Interviewer: What surface does this 79-residue minibinder cover on its target, a HigA2-like helix-turn-helix domain-containing protein from Mycobacteriales?

The target sequence is: MVAPEEISKEPKVSAKDRSGNVWDFLSDTPGEAENLRLRSQLLLHINEHLDEFGWSQKVAGEKLDLTQPRVSDLVNGKISKFSLDALVNIGVKVGVHMKVYNEKGALL

The starting binder is: QKLKAAEENPEYRQFFLDHFLALRILEREGKNTEEVIKEILKKAKEFEKESALKIVEEGKERVEGLESAEYLLKEVEKQ

Modelled complex:
């Protein structure tokens, strides 16, 4: 039997309902959801910077030290083919950096 | 202009990219896509039809192999 207080403890703005955090639908754990969220953020900003540079995929491969097929996966949103580590490394090369915030949203 | 407003708002860009990526993953795994599609269509209603169609077209270009893209275009066209 579900106690009423368990129902009332559900966040008013749950992670599933927050703008841009659909990853809770796909994840078994909060850690998996956070990993996907971070990867999608990096992917968006990396691709936006690549769009601004206007490089061909060949040139992008040379700049990023990636093969052309790997660049194609990147620009076509094949997020499952990239670890968070890979996206962090690619991000640095195009000027995309992550920052760490505490639970209250303060920059550390 | 509404088309440009969507492009200049990083929260909209992140919202749609996340949902299109999640949708593609659900499609590949053969899992239920209904709730993600509903969220996409609900957010798309905040835009004029032309802008909403462009958003879905851009998602189709940015997320290769999105099977639901044609369905989304048809649903937006009905709005």
């Amino acid at each position: 039997m579900v106690a009423p207080e368990e129902i009332s403890k559900e966040p008013k703005v749950s992670a599933k309902d927050r703008s841009g955090n659909v990853w809770d639908f796909l994840s078994d754990t909060p850690g998996e959801a956070e990993n996907l969220r971070l990867r999608s953020q990096l992917l968006l900003h990396i691709n936006e910077h690549l769009d601004e540079f206007g490089w061909s995929q060949k040139v992008a491969g040379e700049k990023l030290d990636l093969t052309q097929p790997r660049v194609s996966d990147l620009v076509n949103g094949k997020i499952s083919k990239f670890s968070l580590d890979a996206l962090v490394n690619i991000g640095v090369k195009v000027g995309v950096h992550m920052k760490v915030y505490n639970e209250k949203g303060a920059l550390l | 202009q509404k088309l440009k407003a969507a492009e200049e708002n990083p929260e909209y860009r992140q919202f749609f990219l996340d949902h299109f990526l999640a949708l593609r993953i659900l499609e590949r795994e053969g899992k239920n896509t209904e709730e993600v599609i509903k969220e996409i269509l609900k957010k798309a209603k905040e835009f004029e039809k032309e802008s909403a169609l462009k958003i879905v077209e851009e998602g189709k270009e940015r997320v290769e192999g999105l099977e639901s893209a044609e369905y989304l275009l048809k649903e937006v066209e009905k709005q």

Designer: It covers a hydrophobic patch formed by the target's Val22, Trp23, Phe25, Leu26, Leu43 and Leu44, along with the acidic Glu48 and Asp51 and a stretch from Asn76 to Lys78. The binder's first helix supplies most of the contact, helped by the other two helices and a loop. All the structures and binding effects here, however plausible, are computed rather than measured.

Interviewer: Call the best design at each point the parent. If Leu26 to Tyr, in the binder's first helix, were the only difference from the start, would binding stay the same?

Designer: No, it is predicted to weaken, so leucine stays. Either side chain rests against the target's own Leu26, but with tyrosine the binder shifts. Some new contacts form, while binder Arg13 loses its salt bridge to target Glu48 and binder Gln14 leaves target Gln41 and Leu44. The larger ring may not fit the original arrangement.

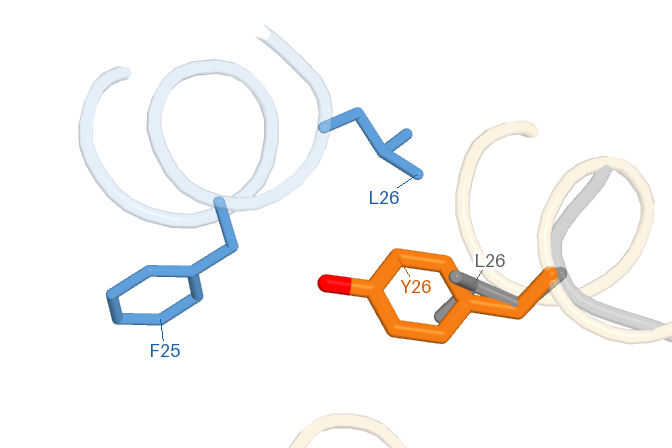
Binder Leu26 to Tyr beside target Phe25 and Leu26, with the old side chain in gray, the new one in orange and target residues in blue. Only one of the repeated predictions is pictured each time, with dashes for its possible hydrogen bonds; only those that persist from model to model count as bonds in the text.

Interviewer: Would Glu48 to Asp, in a binder loop, make it bind any differently?

Designer: Essentially no differently, by the prediction. Neither side chain has a lasting contact with the target, and the parent is unchanged.

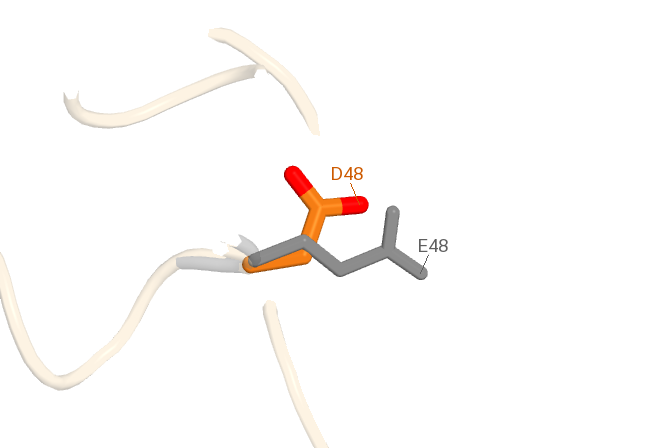
Binder Glu48 to Asp, with no target residue near enough to show.

Interviewer: How would you sort Lys31 to Arg, also in a binder loop: stronger, weaker or no change?

Designer: Stronger in the model, and this variant becomes the parent. Lysine has no stable contact, whereas arginine grazes target Phe25 and Leu26. Binder Asp18 also gains a hydrogen bond to target Trp23, while binder Glu39 leaves target Phe25. With arginine touching so lightly, the benefit may be partly indirect.

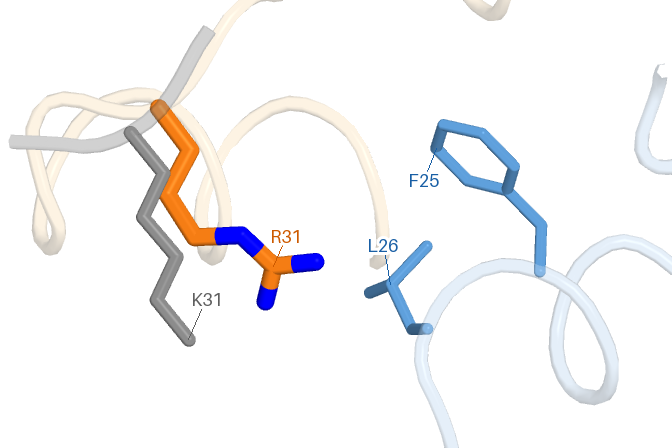
Binder Lys31 to Arg, with target Phe25 and Leu26.

Interviewer: Suppose I claim that Leu17 to Phe, in the first helix, makes a better binder. Do you agree?

Designer: I agree; predicted binding is far better, and the substitution is carried forward. Leucine lies against target Leu44 alone, but phenylalanine also reaches Ser40 and Leu43. Binder Leu21 gives up target Leu43, and binder Arg62 settles against target Leu44. The broad ring probably covers this largely hydrophobic helix face more completely.

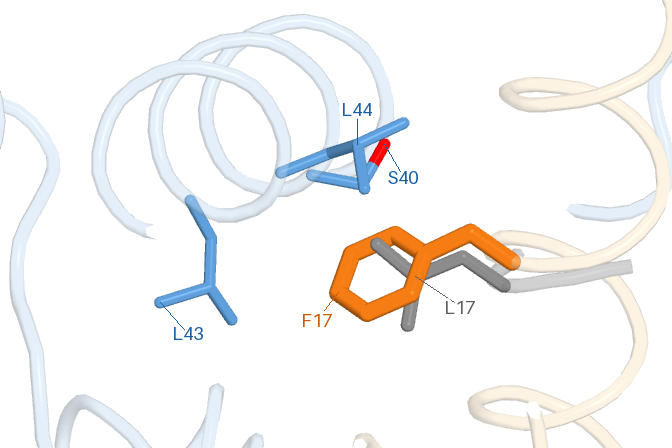
Binder Leu17 to Phe, with target Ser40, Leu43 and Leu44.

Interviewer: Is the binder improved by Arg13 to Glu together with Arg24 to Lys, both in its first helix?

Designer: It appears not; predicted binding is far worse, and both arginines stay. Position 13 trades a salt bridge with target Glu48 for a negative charge beside it, although it now touches target Leu44. Lys24 lacks the hydrogen bonds that arginine makes to the backbone of target Asn76 and Gly77. Binder Arg62 also loses its salt bridge to target Asp51. Repulsion is a plausible contributor, but the two substitutions cannot be separated.

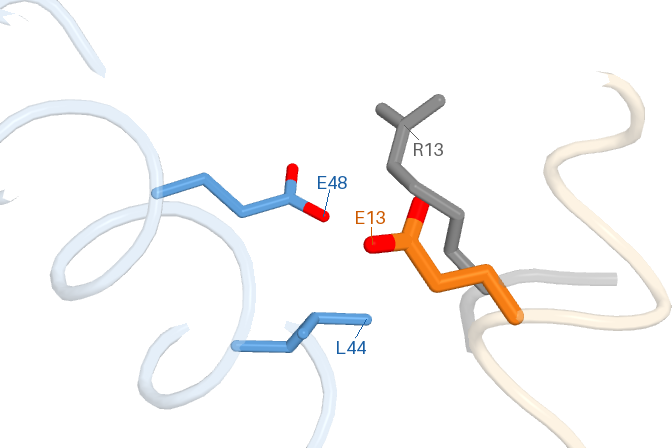
Binder Arg13 to Glu, with target Leu44 and Glu48.

Interviewer: Does Ala22 to Trp, in the same binder helix, improve or worsen binding?

Designer: It greatly worsens predicted binding, so alanine remains. Its methyl group nestles among target Val22, Trp23 and Leu26. Tryptophan touches Phe25 in place of Trp23, and the binder moves, losing contacts that include the hydrogen bond from its Gln14 to the backbone of target Ser40. There seems to be too little room for such a large side chain.

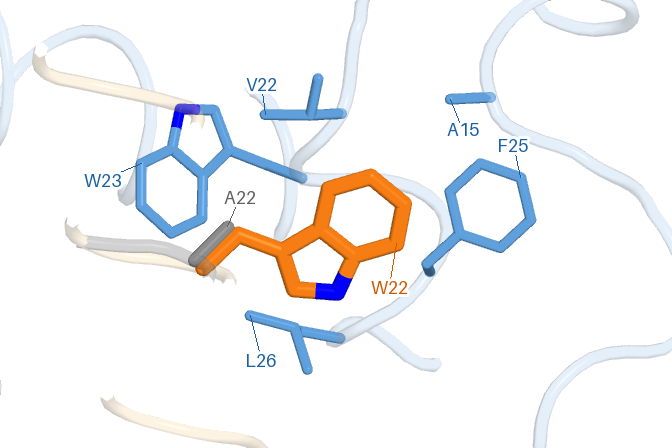
Binder Ala22 to Trp, with target Ala15, Val22, Trp23, Phe25 and Leu26.

Interviewer: With Glu64 to Lys in a binder loop as the only difference from the parent, would binding hold steady?

Designer: No, it is expected to decrease, and glutamate is kept. Glu64 hydrogen-bonds with target Asn76, including backbone to backbone, and forms a salt bridge with target Lys78. Lysine only brushes Asn76. A positive charge near Lys78 probably discourages the loop from settling there.

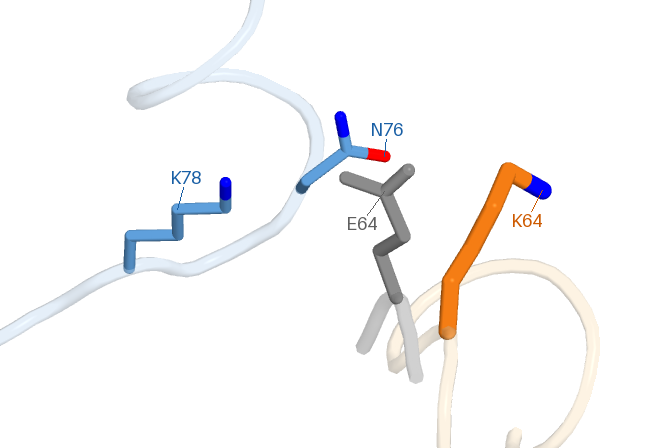
Binder Glu64 to Lys, with target Asn76 and Lys78.

Interviewer: Would His19 to Glu, in the first helix, change how well the binder holds on?

Designer: Yes, it is predicted to bind more weakly, so the parent stands. Both residues touch target Val22. Glutamate even adds a salt bridge to target Arg18, which binder Glu39 now touches too, so the contacts do not explain the decline.

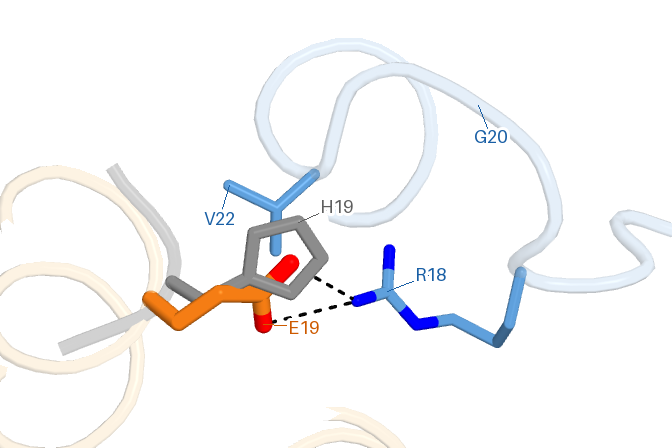
Binder His19 to Glu, with target Arg18, Gly20 and Val22.

Interviewer: Where does Arg62 to Trp, in the binder's third helix, belong: stronger, weaker or unchanged?

Designer: Much weaker, as modelled, and it is not kept. Arginine lies against target Leu44, pairs with Asp51 and makes a backbone hydrogen bond with Gly77. Tryptophan loses all of that and merely skims target Asn76, while binder Glu64 loses its backbone bond to that residue. A rigid, neutral ring apparently cannot replace a long, flexible, positive side chain here.

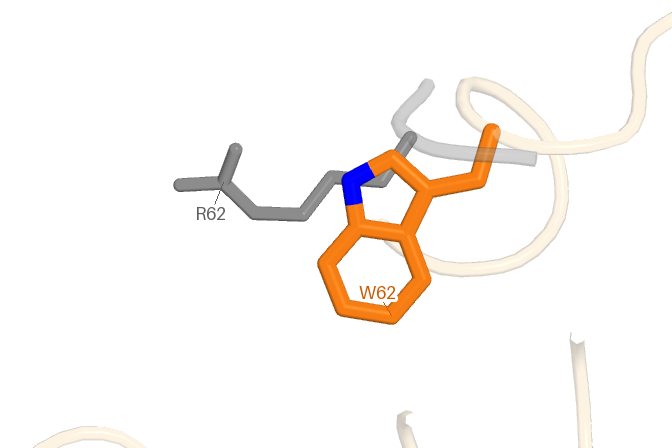
Binder Arg62 to Trp, with no target residue close enough to draw.

Interviewer: My next claim is that Arg13 to Lys plus Glu64 to Asp gives a better binder. Agree or disagree?

Designer: Disagree; computed binding is worse, and neither is carried forward. Both preserve charge, and Lys13 still pairs with target Glu48, but the shorter Asp64 loses target Asn76 and Lys78. That suggests reach matters at position 64, though the paired variant cannot establish it, and binder Ala22, Ile25 and Arg62 also lose some packing.

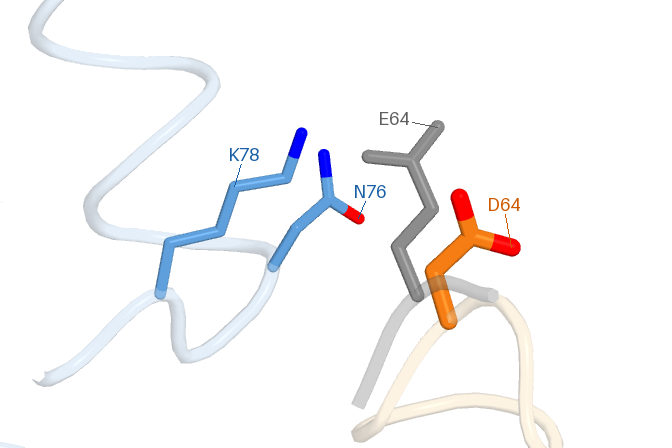
Binder Glu64 to Asp, with target Asn76 and Lys78.

Interviewer: Is the binder improved by combining Glu35 to Lys in its second helix with Glu61 to Arg in its third?

Designer: It appears so from the prediction, and this is the new parent. Glu35 has no settled contact, whereas Lys35 lies against target Phe25. Glu61 only grazes target Val75 and Asn76, whereas Arg61 forms a salt bridge with target Asp51, although binder Glu58 now sits near that acid too. Lysine's long chain can suit an aromatic ring, and replacing an acid near Asp51 may help, but neither substitution can take sole credit.

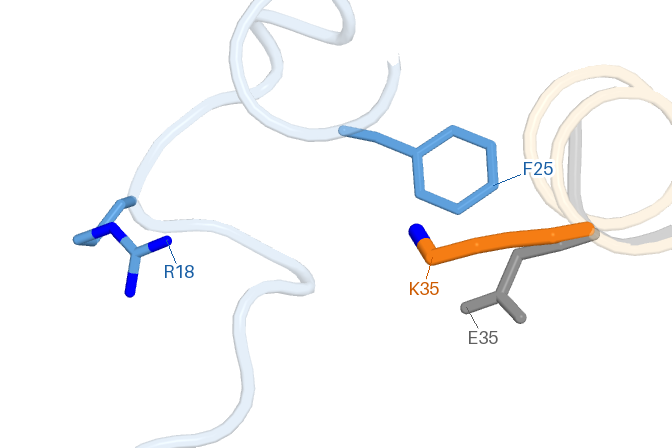
Binder Glu35 to Lys, with target Arg18 and Phe25.

Interviewer: Can you tell me whether the binder is helped or hurt by Leu26 to Lys with Arg61 to Phe?

Designer: It is badly hurt in the prediction, so both are dropped. Lys26 still touches target Leu26 and adds Phe25, but brings a charge to a hydrophobic patch. Phe61 loses the salt bridge to target Asp51 and finds no stable partner. Binder Ala22 also parts from target Leu26. Shielding lysine's charge from water could be costly, though either substitution may contribute.

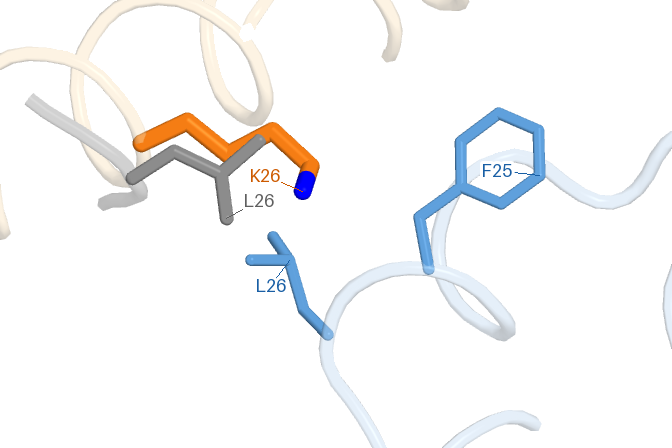
Binder Leu26 to Lys, with target Phe25 and Leu26.

Interviewer: If the binder differed from the parent only by His19 to Tyr, would binding remain the same?

Designer: Yes, it is predicted to be about the same, and histidine stays. Either ring rests on target Val22, and an added contact between binder Arg24 and target Lys78 brings no evident benefit. Given the glutamate variant, position 19 may prefer a ring to an acid.

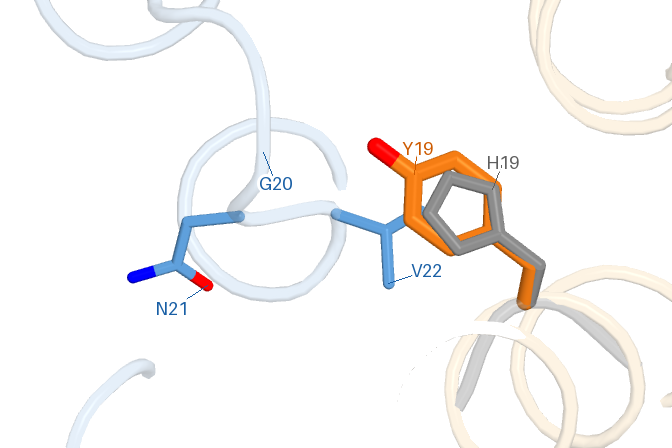
Binder His19 to Tyr, with target Gly20, Asn21 and Val22.

Interviewer: Would Arg61 to Lys leave the binder gripping any differently?

Designer: Hardly, according to the model, so the parent keeps arginine. Lysine preserves the charge but loses the salt bridge to target Asp51. That bridge therefore seems dispensable, which cautions against using it to explain either paired variant involving position 61.

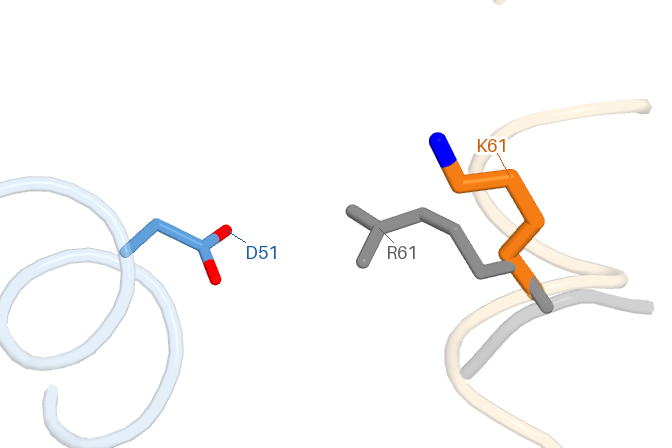
Binder Arg61 to Lys, with target Asp51.

Interviewer: Stronger, weaker or no change for Glu58 to Asp, in the binder's third helix?

Designer: No real change is predicted, and the parent stands. The shorter acid no longer sits close to target Asp51, but binder Arg24 loses its hydrogen bonds to the backbone of target Asn76 and Gly77. These effects may cancel, or both may be small.

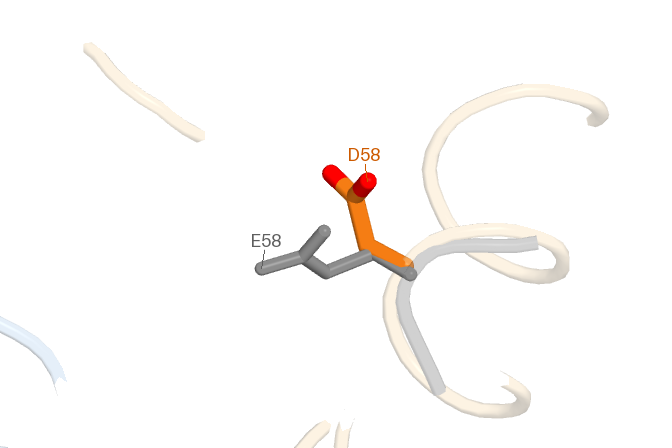
Binder Glu58 to Asp, with no target residue within drawing range.

Interviewer: Would you agree that Arg62 to Ser makes a better binder than the parent?

Designer: No, it is predicted to bind far worse, so arginine stays. In this parent, Arg62 lies along target Leu44 and Asn47 and bonds with Asp51 and Gly77. Serine makes only glancing contact with target Val75, Asn76 and Gly77, and binder Arg61 loses its salt bridge too. Since a bulky and a small replacement both fare poorly, the site probably needs arginine's combination of reach and charge.

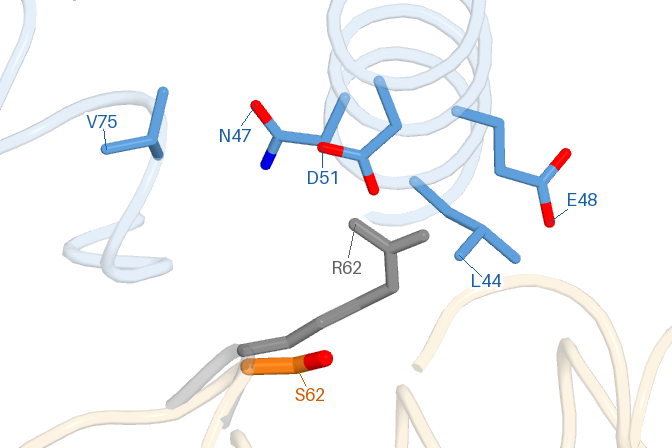
Binder Arg62 to Ser, with target Leu44, Asn47, Glu48, Asp51 and Val75.

Interviewer: Does Leu21 to Ile, in the first helix, improve the binder?

Designer: It appears not; modelled binding is about equal, and leucine is retained. Isoleucine keeps target Trp23, Gly77 and Ile79 but lets go of Ser40. Binder Ile25 leaves target Trp23, and binder Arg24 again loses its hydrogen bonds to the target backbone, suggesting that they are not essential.

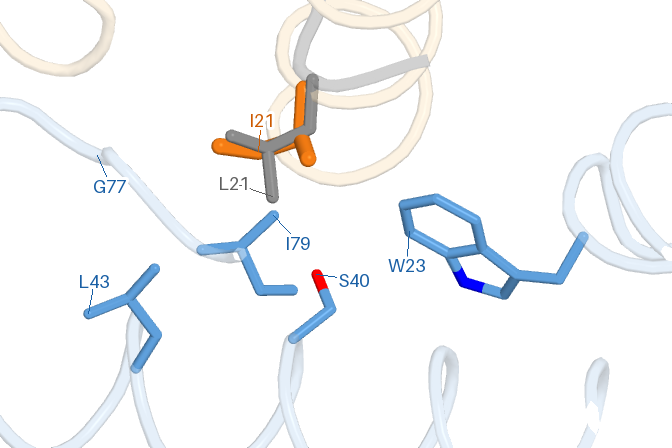
Binder Leu21 to Ile, with target Trp23, Ser40, Leu43, Gly77 and Ile79.

Interviewer: Does Lys42 to Glu, in the binder's second helix, strengthen or weaken binding?

Designer: Neither; the prediction looks neutral, and lysine stays. Neither residue engages the target consistently, which is probably why the charge can be reversed.

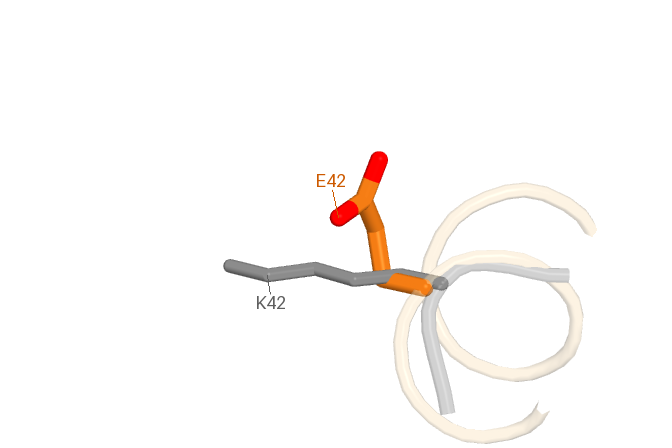
Binder Lys42 to Glu, with no target residue near enough to appear.

Interviewer: If Val36 to Ile, in that same helix, were the sole substitution, would binding match the parent's?

Designer: Yes, it is expected to be much the same, so valine remains. Both touch target Phe25. Isoleucine's extra carbon lets it reach target Val22, while binder Ala22 loses target Trp23, perhaps an even trade.

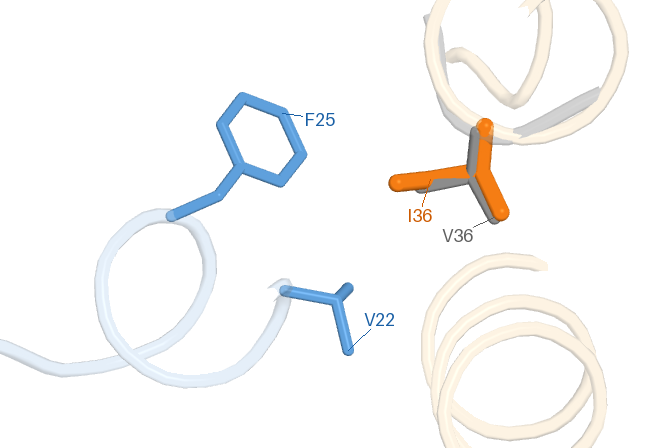
Binder Val36 to Ile, with target Val22 and Phe25.

Interviewer: Which design comes out best overall?

Designer: The one combining Leu17 to Phe, Lys31 to Arg, Glu35 to Lys and Glu61 to Arg. It is predicted to bind far better than the start, with a confidently modelled interface.

Its sequence is: QKLKAAEENPEYRQFFFDHFLALRILEREGRNTEKVIKEILKKAKEFEKESALKIVEEGKRRVEGLESAEYLLKEVEKQ

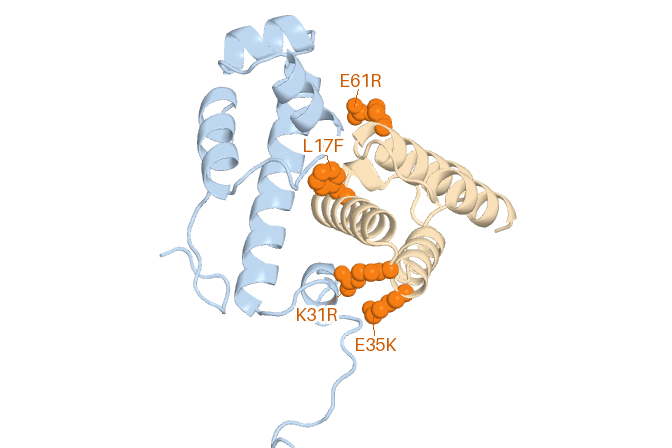
The whole final complex, with the target in pale blue, the binder in pale orange and the side chains that differ from the start as orange spheres.

Interviewer: So what does this target want from a binder?

Designer: The predictions favor a first helix fitted closely to the hydrophobic patch. That means an aromatic Phe17 against target Leu43 and Leu44, leucine or isoleucine at 21 against target Trp23, a small Ala22, leucine at 26, and histidine or tyrosine at 19 over target Val22.

Around that patch they favor charged side chains with enough reach, most clearly binder Arg62 for target Asp51 and binder Glu64 for target Asn76 and Lys78. Arginine is preferred to lysine at binder position 31. A positive residue at 13 facing target Glu48 also looks favorable, as does Lys35 with a positive residue at 61, though that evidence rests on paired substitutions.

They argue against tryptophan at binder position 22, tyrosine and possibly lysine at 26, glutamate at 19, reversing or perhaps shortening Glu64, and giving up Arg62. An extra contact does not ensure better predicted binding, and substitutions away from the interface, at binder positions 42 and 48, leave it about the same.